The target is a bacterial polymerase nucleotidyl transferase domain-containing protein.

Target sequence: MDIEIYLKEAVRRIIEKFNPEKIILFGSYAYGQPTADSDMDLMVIMNTEEKPHKRAVPLRKALKGIGIPKDIIVKTPEEFDRFKNIVGTVIYPAAHKGKVLYERR

Starting nanobody, numbered sequentially rather than by an antibody scheme: EVQLVESGGGLVQPGGSLTLSCAASGFTVDLYAMAWYRQAPGKKRELVAAIGLFGATNYMDSVKGRFTISRDNAKNSVYLQMNSLRAEDTAVYYCAREDIVYPGALSWGQGTLVTVSS

Here is the predicted structure of the unmutated complex.
């Protein structure tokens, strides 16, 4: 199964409902060796007033029915810019090695 | 600051070859889908060749087998090798940075002119 088909659908749904600034594929599908059990790891950069642990809930709802395991992390643009050059954060490898699926025009 | 700078255009005879280069700054080319477009006088800009996030390439029908898109991550550059050039290939060629969902570029270069004439 071509992961790109799943990625395009996921990205389309996120854009339509949440109007993100950027969507990045990170983890094993972007720069590792994915296995059959690997998640499609998405970092979504968007404005939000939600507490960090609640941010991904509406996105996971929107992606219901896409037939591949997904892991969603939501960061604000400010958080992404602040931490993108700090080694040891999850943002650092996403910013430097992640594949950019969408960037707002 | 994102910049795309095309070079390598010029005057060439039919049947000849040119290599176009696109030097990128402000981003890393292997993290985005990249493409070459062209625009002939009085015509709309059209997609010529694209290279996806995972390396898959696509070409417009009229250039298949003659043009090759590639990228060199060490030089942060994208190339278009153009062989067996024809008069209808005359156009301004643009390098473009893209995403995977919506057609059209996130950013464009200023273009490089290719003229195929006897």
């Amino acid at each position: 199964m071509d992961i790109e088909i799943y990625l395009k659908e996921a990205v389309r749904r996120i854009i339509e409902k949440f109007n993100p600034e950027k969507i990045i594929l990170f983890g094993s599908y972007a720069y590792g060796q994915p296995t059959a059990d690997s998640d499609m790891d998405l970092m979504v950069i968007m404005n939000t007033e939600e507490k960090p642990h609640k941010r991904a809930v509406p996105l996971r709802k929107a992606l219901k029915g896409i037939g591949i395991p997904k892991d969603i992390i939501v960061k604000t643009p400010e958080e992404f810019d602040r931490f993108k050059n700090i080694v040891g954060t999850v943002i650092y490898p996403a910013a430097h090695k992640g594949k950019v699926l969408y960037e707002r025009r | 600051e994102v910049q795309l700078v095309e070079s390598g255009g010029g005057l060439v005879q039919p049947g000849g070859s040119l290599t176009l280069s696109c030097a990128a700054s402000g981003f890393t080319v292997d993290l985005y889908a990249m493409a070459w477009y062209r625009q002939a006088p009085g015509k709309k800009r059209e997609l010529v060749a694209a290279i996806g996030l995972f390396g898959a390439t696509n070409y417009m029908d009229s250039v298949k087998g003659r043009f090759t898109i590639s990228r060199d991550n060490a030089k942060n550059s994208v190339y278009l090798q153009m062989n067996s050039l024809r008069a209808e290939d005359t156009a301004v060629y643009y390098c473009a940075r893209e995403d995977i969902v919506y057609p059209g570029a996130l950013s464009w270069g200023q273009g490089t002119l290719v003229t195929v004439s006897s």

All structures here, and all verdicts on whether a change strengthens, weakens or maintains binding, come from computation rather than measurement.

What does Y32R do to the starting design, the first reference, in which this CDR1 tyrosine rests on target V100 and hydrogen-bonds to target E103?

Result: The substitution is predicted to be harmful. The design cannot be placed reliably on the target, so arginine's contacts are unknown, but a charge complementary to E103 apparently does not replace the tyrosine.

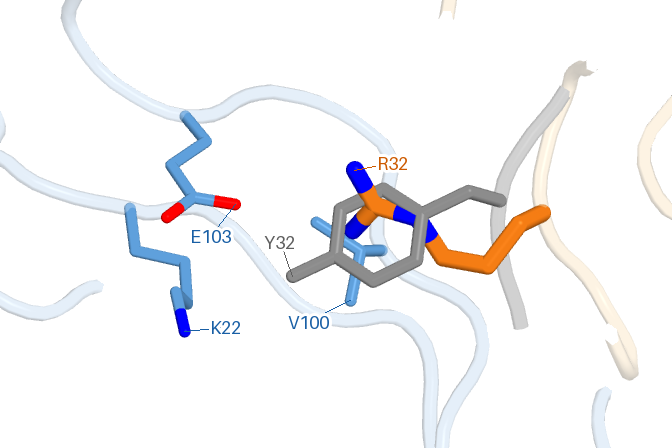
Y32R laid onto the reference pose near target K22, V100 and E103, with the old side chain gray, the new one orange and target residues blue. Only one of the repeated predictions is pictured each time, with dashes for its possible hydrogen bonds; the text counts only contacts that most of the models share.

In CDR3, I100 lies against target L7, K8 and L101 and shares a backbone hydrogen bond with L101. How does I100L fare?

Result: It is expected to enhance affinity greatly, and this design becomes the reference. Leucine keeps those contacts and reaches target E4, while binder D99 gains contact with target L101 and the E103 backbone. Moving the side-chain branch outward may let the loop settle better.

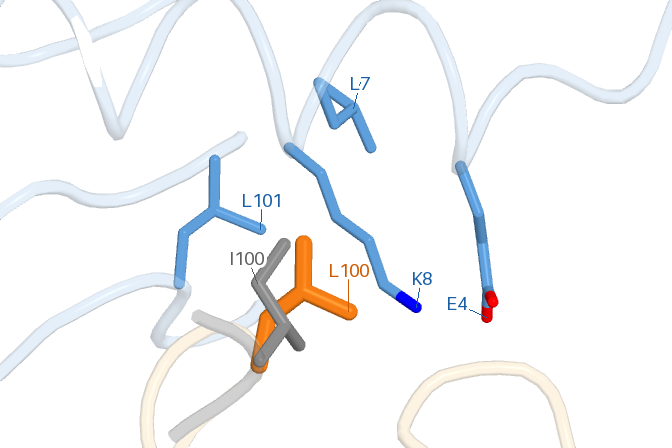
I100L beside target E4, L7, K8 and L101.

What follows from D99L, at a CDR3 aspartate that touches target L101 and Y102, hydrogen-bonds to the E103 backbone and forms a salt bridge with R105?

Result: The modelled interface deteriorates. Leucine retains only target Y102, and although binder V101 gains target K8, the loop loses backbone hydrogen bonds to target L101 and R105. The carboxylate probably helps hold CDR3 in position.

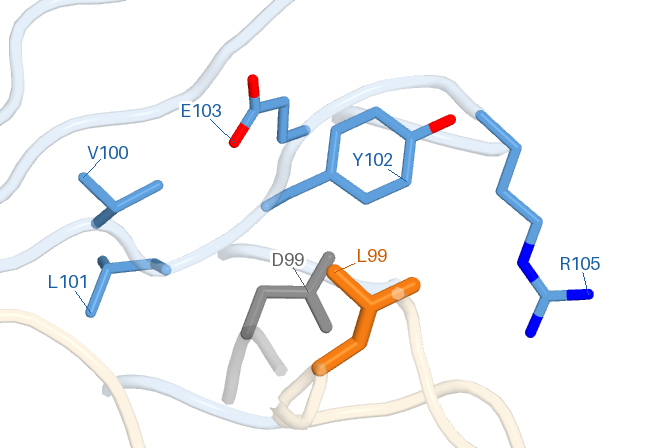
D99L with target L101, Y102, E103 and R105.

Binder R97, also in CDR3, forms a salt bridge with target E103. What is the effect of R97I?

Result: A large drop in affinity is predicted, and no dependable binding mode emerges. Isoleucine cannot pair with a glutamate, which suggests that the salt bridge matters.

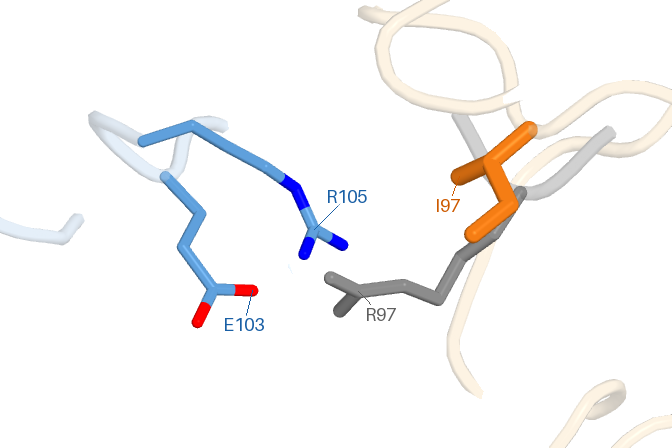
R97I near target E103 and R105.

What if Y32W, R97K and L106N come together? In the reference, binder Y32 contacts target V100 and E103, R97 pairs with target E103, and CDR3's L106 leans on target E103 and R105.

Result: The combination is predicted to be very harmful. Tryptophan touches both of tyrosine's partners without the hydrogen bond, lysine keeps the salt bridge, and asparagine only grazes target E103. CDR2 gains contacts with target K99, but binder G104 loses its bond to target R105. No single substitution can be blamed.

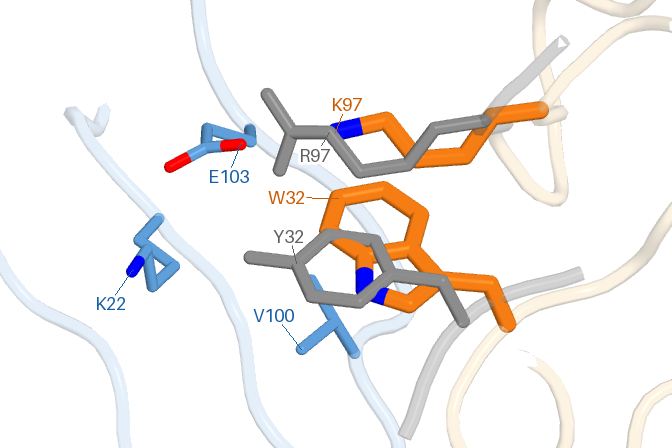
Y32W and R97K with target K22, V100 and E103.

How does the design respond to L53F, where the CDR2 leucine sits against target K99 and L101?

Result: The modelled interface deteriorates sharply. Phenylalanine touches target V100 and L101 and makes a backbone hydrogen bond to K99, but binder D99 loses target L101 and E103, and binder G104 loses target R105. The larger ring may disturb the seating of CDR3.

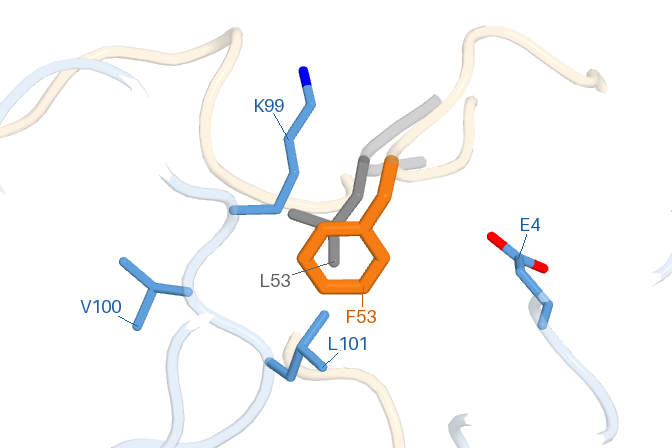
L53F among target E4, K99, V100 and L101.

What comes of combining Y32K, D99F and Y102Q? Binder Y32 and D99 between them engage target V100 through E103 and R105, while the binder's Y102, in CDR3, contacts target I15, Y102 and R105.

Result: This design is expected to reduce affinity severely, and its position on the target is uncertain. Losing the tyrosine at 32 and the aspartate at 99 plausibly contributes, given the earlier single substitutions, but the effects cannot be separated.

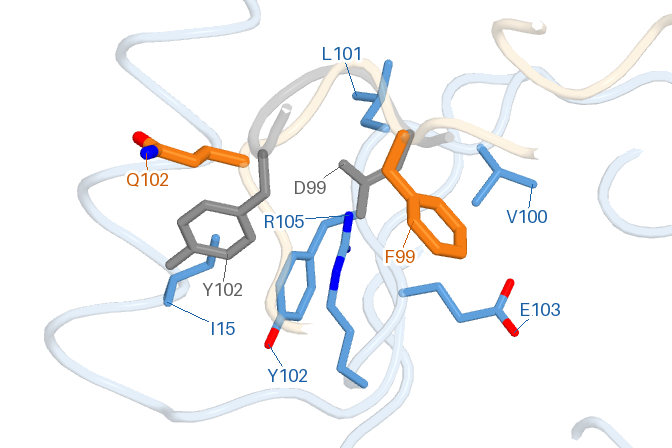
Y102Q and D99F laid onto the reference pose near target I15, Y102, E103 and R105.

In CDR1, L31 touches target K97 and bonds backbone to backbone with target V100. What does L31N bring?

Result: It is predicted to be helpful and is carried forward. Asparagine keeps the backbone bond and adds hydrogen bonds to the backbone of target H96 and G98, while binder D30 gains a salt bridge with target K99. Exposed backbone at the end of a helix seems to suit an amide side chain.

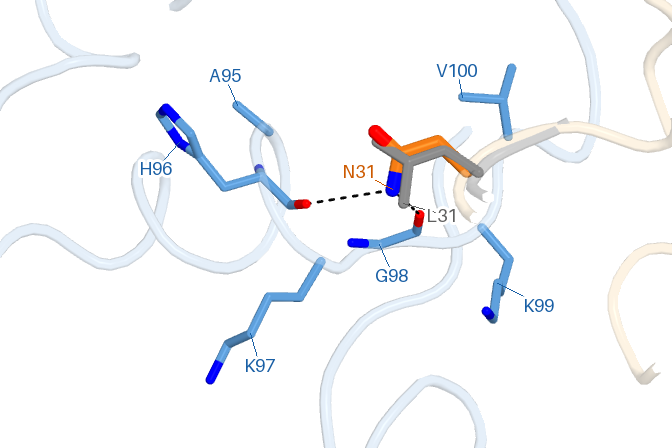
L31N beside target H96, K97, G98 and V100.

With binder N31 now hydrogen-bonded to target H96, G98 and V100, what happens with N31V?

Result: Expected affinity falls. Valine keeps the backbone bond to target V100 and rests against K97 and G98, but the side-chain hydrogen bonds disappear, as does the salt bridge from binder D30. Nonpolar contact appears to be worth less here.

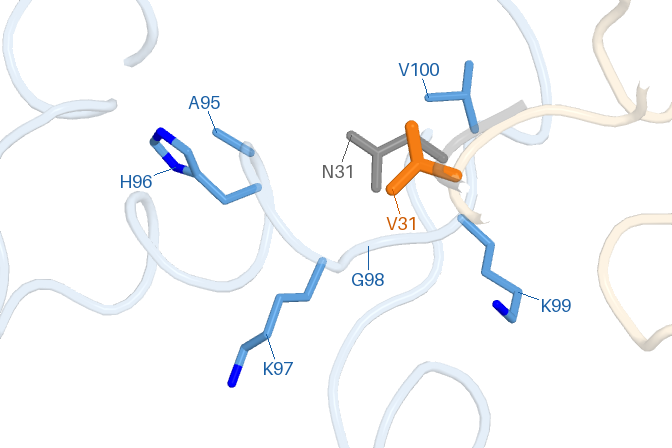
N31V with the target stretch from A95 to V100.

How does D99I compare with the reference, whose aspartate lies along target V100, L101 and Y102, bonds to the E103 backbone and pairs with R105?

Result: It is predicted to be strongly harmful. Isoleucine touches only target Y102, and CDR3 loses backbone hydrogen bonds to target L101 and R105. As with leucine, the likely problem is that a hydrocarbon cannot supply the aspartate's polar anchoring.

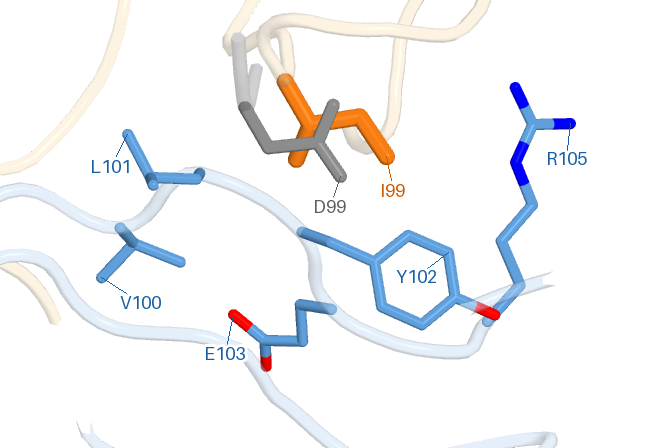
D99I alongside target V100 through E103 and R105.

What about N31W, which puts a large ring in place of the amide bonded to the backbone of target H96 and G98?

Result: The modelled interface deteriorates markedly. Tryptophan touches target H96 and still bonds to the backbone of H96 and V100, but the G98 bond is gone. That loss alone may not explain so large an effect, and the ring's bulk could also fit poorly.

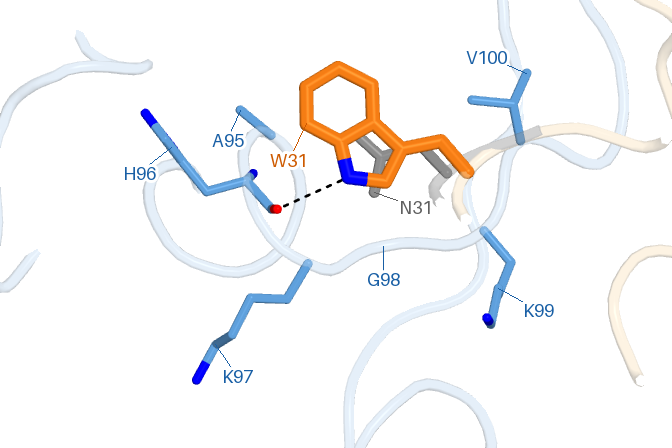
N31W near target H96, G98 and V100.

The binder's Y102 lies against target I15, Y102 and R105. What happens when Y102G removes its side chain?

Result: The modelled interface improves, making this the new reference. Glycine only brushes target Y102 and R105, but binder V101 gains target K8 and Y102, and binder P103 makes a backbone hydrogen bond to target R105. A small, flexible residue may let its neighbours fit more closely.

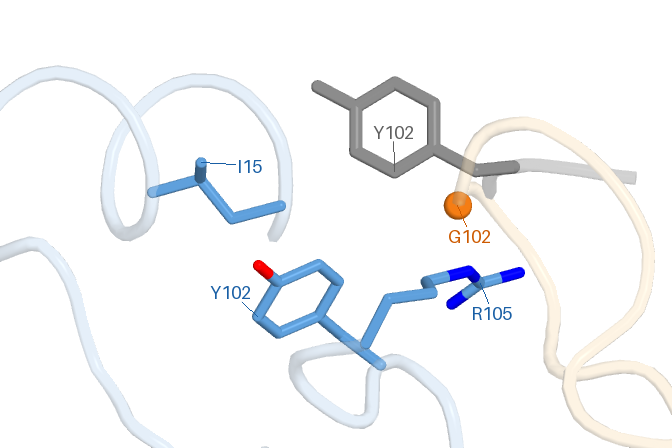
Binder Y102G with target I15, Y102 and R105.

Where does G102W lead, given that the glycine has only faint contact with target Y102 and R105?

Result: It is expected to reduce affinity. Tryptophan lies against both residues and makes a backbone hydrogen bond to R105, yet binder P103 loses its own bond there. Loop shape seems to count for more than direct contact at this position.

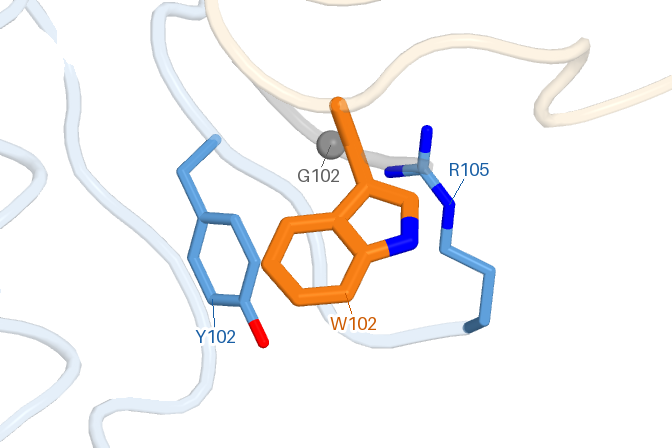
G102W beside target Y102 and R105.

What is the joint effect of N31I, G104D and L106Y? Binder N31 bonds to target H96, G98 and V100, and in CDR3 the G104 backbone bonds to target R105 while L106 touches target E103 and R105.

Result: Predicted affinity drops steeply, and the model gives no trustworthy arrangement of the complex. Losing the amide or crowding CDR3 could each contribute, but this design does not distinguish them.

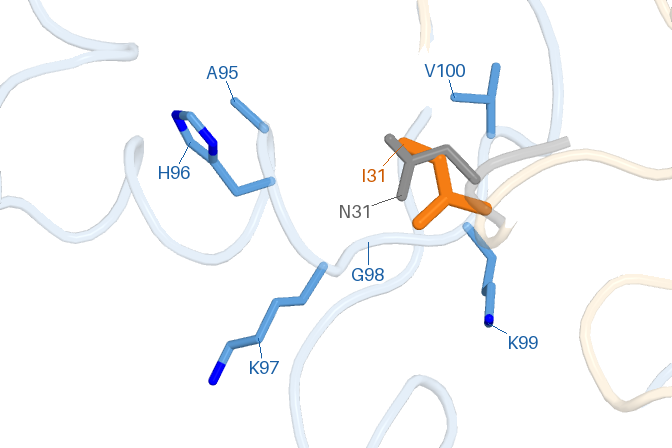
N31I laid onto the reference pose beside target A95 through V100.

How do N31Q, A33I and N58K fare together? Binder N31 bonds to the target backbone at H96, G98 and V100, whereas A33 in CDR1 and N58 in CDR2 have no consistent target contact.

Result: The set is expected to enhance affinity, and all three enter the reference. Glutamine hydrogen-bonds to the backbone of target A95 and G98, touches H96 and K97, and keeps the V100 bond. Binder I33 and K58 still make no lasting contact, binder D30 loses its salt bridge, and binder V101 loses target K8. The longer amide is a plausible cause of the gain, but it is not tested alone.

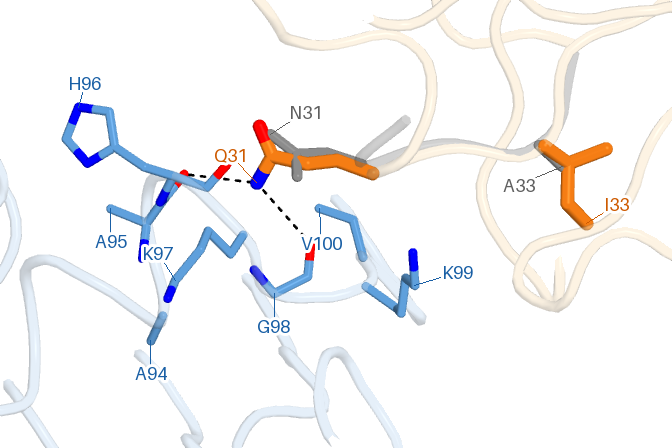
N31Q and A33I with target A95, H96, K97 and G98.

What do Y32N, D99R and L100I do in one design? Binder Y32 contacts target V100 and E103, D99 spans target V100 through E103 and pairs with R105, and L100 meets target L7, K8 and L101.

Result: They are predicted to be highly harmful, leaving no reliable model of the complex. Arginine at 99 might be repelled by target R105, although the other two substitutions also remove residues favored in earlier comparisons.

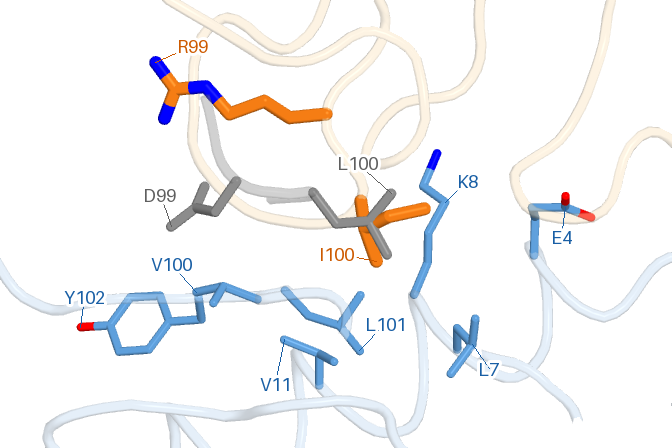
L100I and D99R among target L7, K8, V100, L101 and Y102.

In CDR2, F54 nestles against target I3, E4, L7 and L25. What does F54H change?

Result: The modelled interface deteriorates greatly. Histidine instead touches target D2 and makes a backbone hydrogen bond to it, while binder Q31, D99 and L100 lose contact with target H96, L101 and K8, respectively. The more polar ring is probably a poor match for this largely hydrophobic patch.

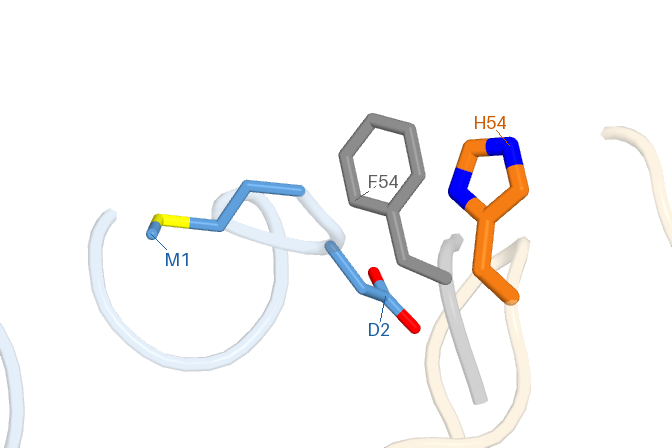
F54H near target M1 and D2, with the reference binder laid onto the new pose.

The best design overall carries L31Q, A33I, N58K, I100L and Y102G relative to the start. Its interface is modelled with confidence, and it is predicted to bind far better than the starting nanobody.

Its sequence: EVQLVESGGGLVQPGGSLTLSCAASGFTVDQYIMAWYRQAPGKKRELVAAIGLFGATKYMDSVKGRFTISRDNAKNSVYLQMNSLRAEDTAVYYCAREDLVGPGALSWGQGTLVTVSS

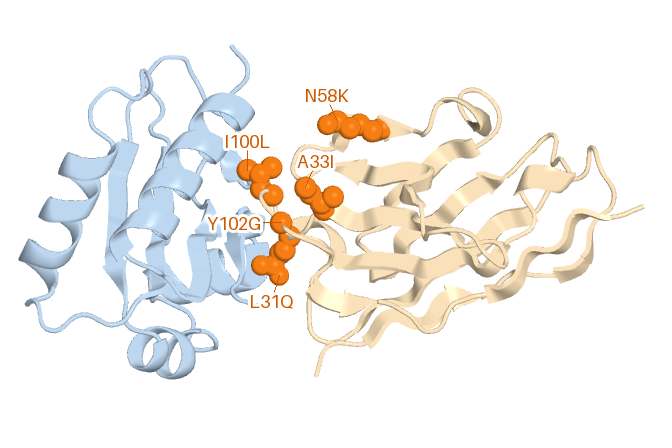
The whole final complex, with the target pale blue, the binder pale orange and side chains that differ from the start as orange spheres.

What does this target want from a binder? The predictions favor one that holds the target strand from K99 to E103, with backbone hydrogen bonds from binder position 31 to target V100 and from binder position 100 to target L101. Polar side chains complete the grip: binder Y32 and R97 engage target E103, binder D99 pairs with target R105, and an amide at binder position 31 reaches the backbone at the nearby helix end. On the hydrophobic patch around target L7, the predictions favor phenylalanine at binder position 54 and leucine over isoleucine at 100. They also prefer leucine to phenylalanine at 53, and glycine at 102, which appears to help the CDR3 backbone meet target R105.

The binder changes they disfavor are hydrophobic residues at 31, 97 or 99, arginine at 32, histidine at 54, and large rings at 53 or 102, where new local contacts can come at the cost of hydrogen bonds elsewhere.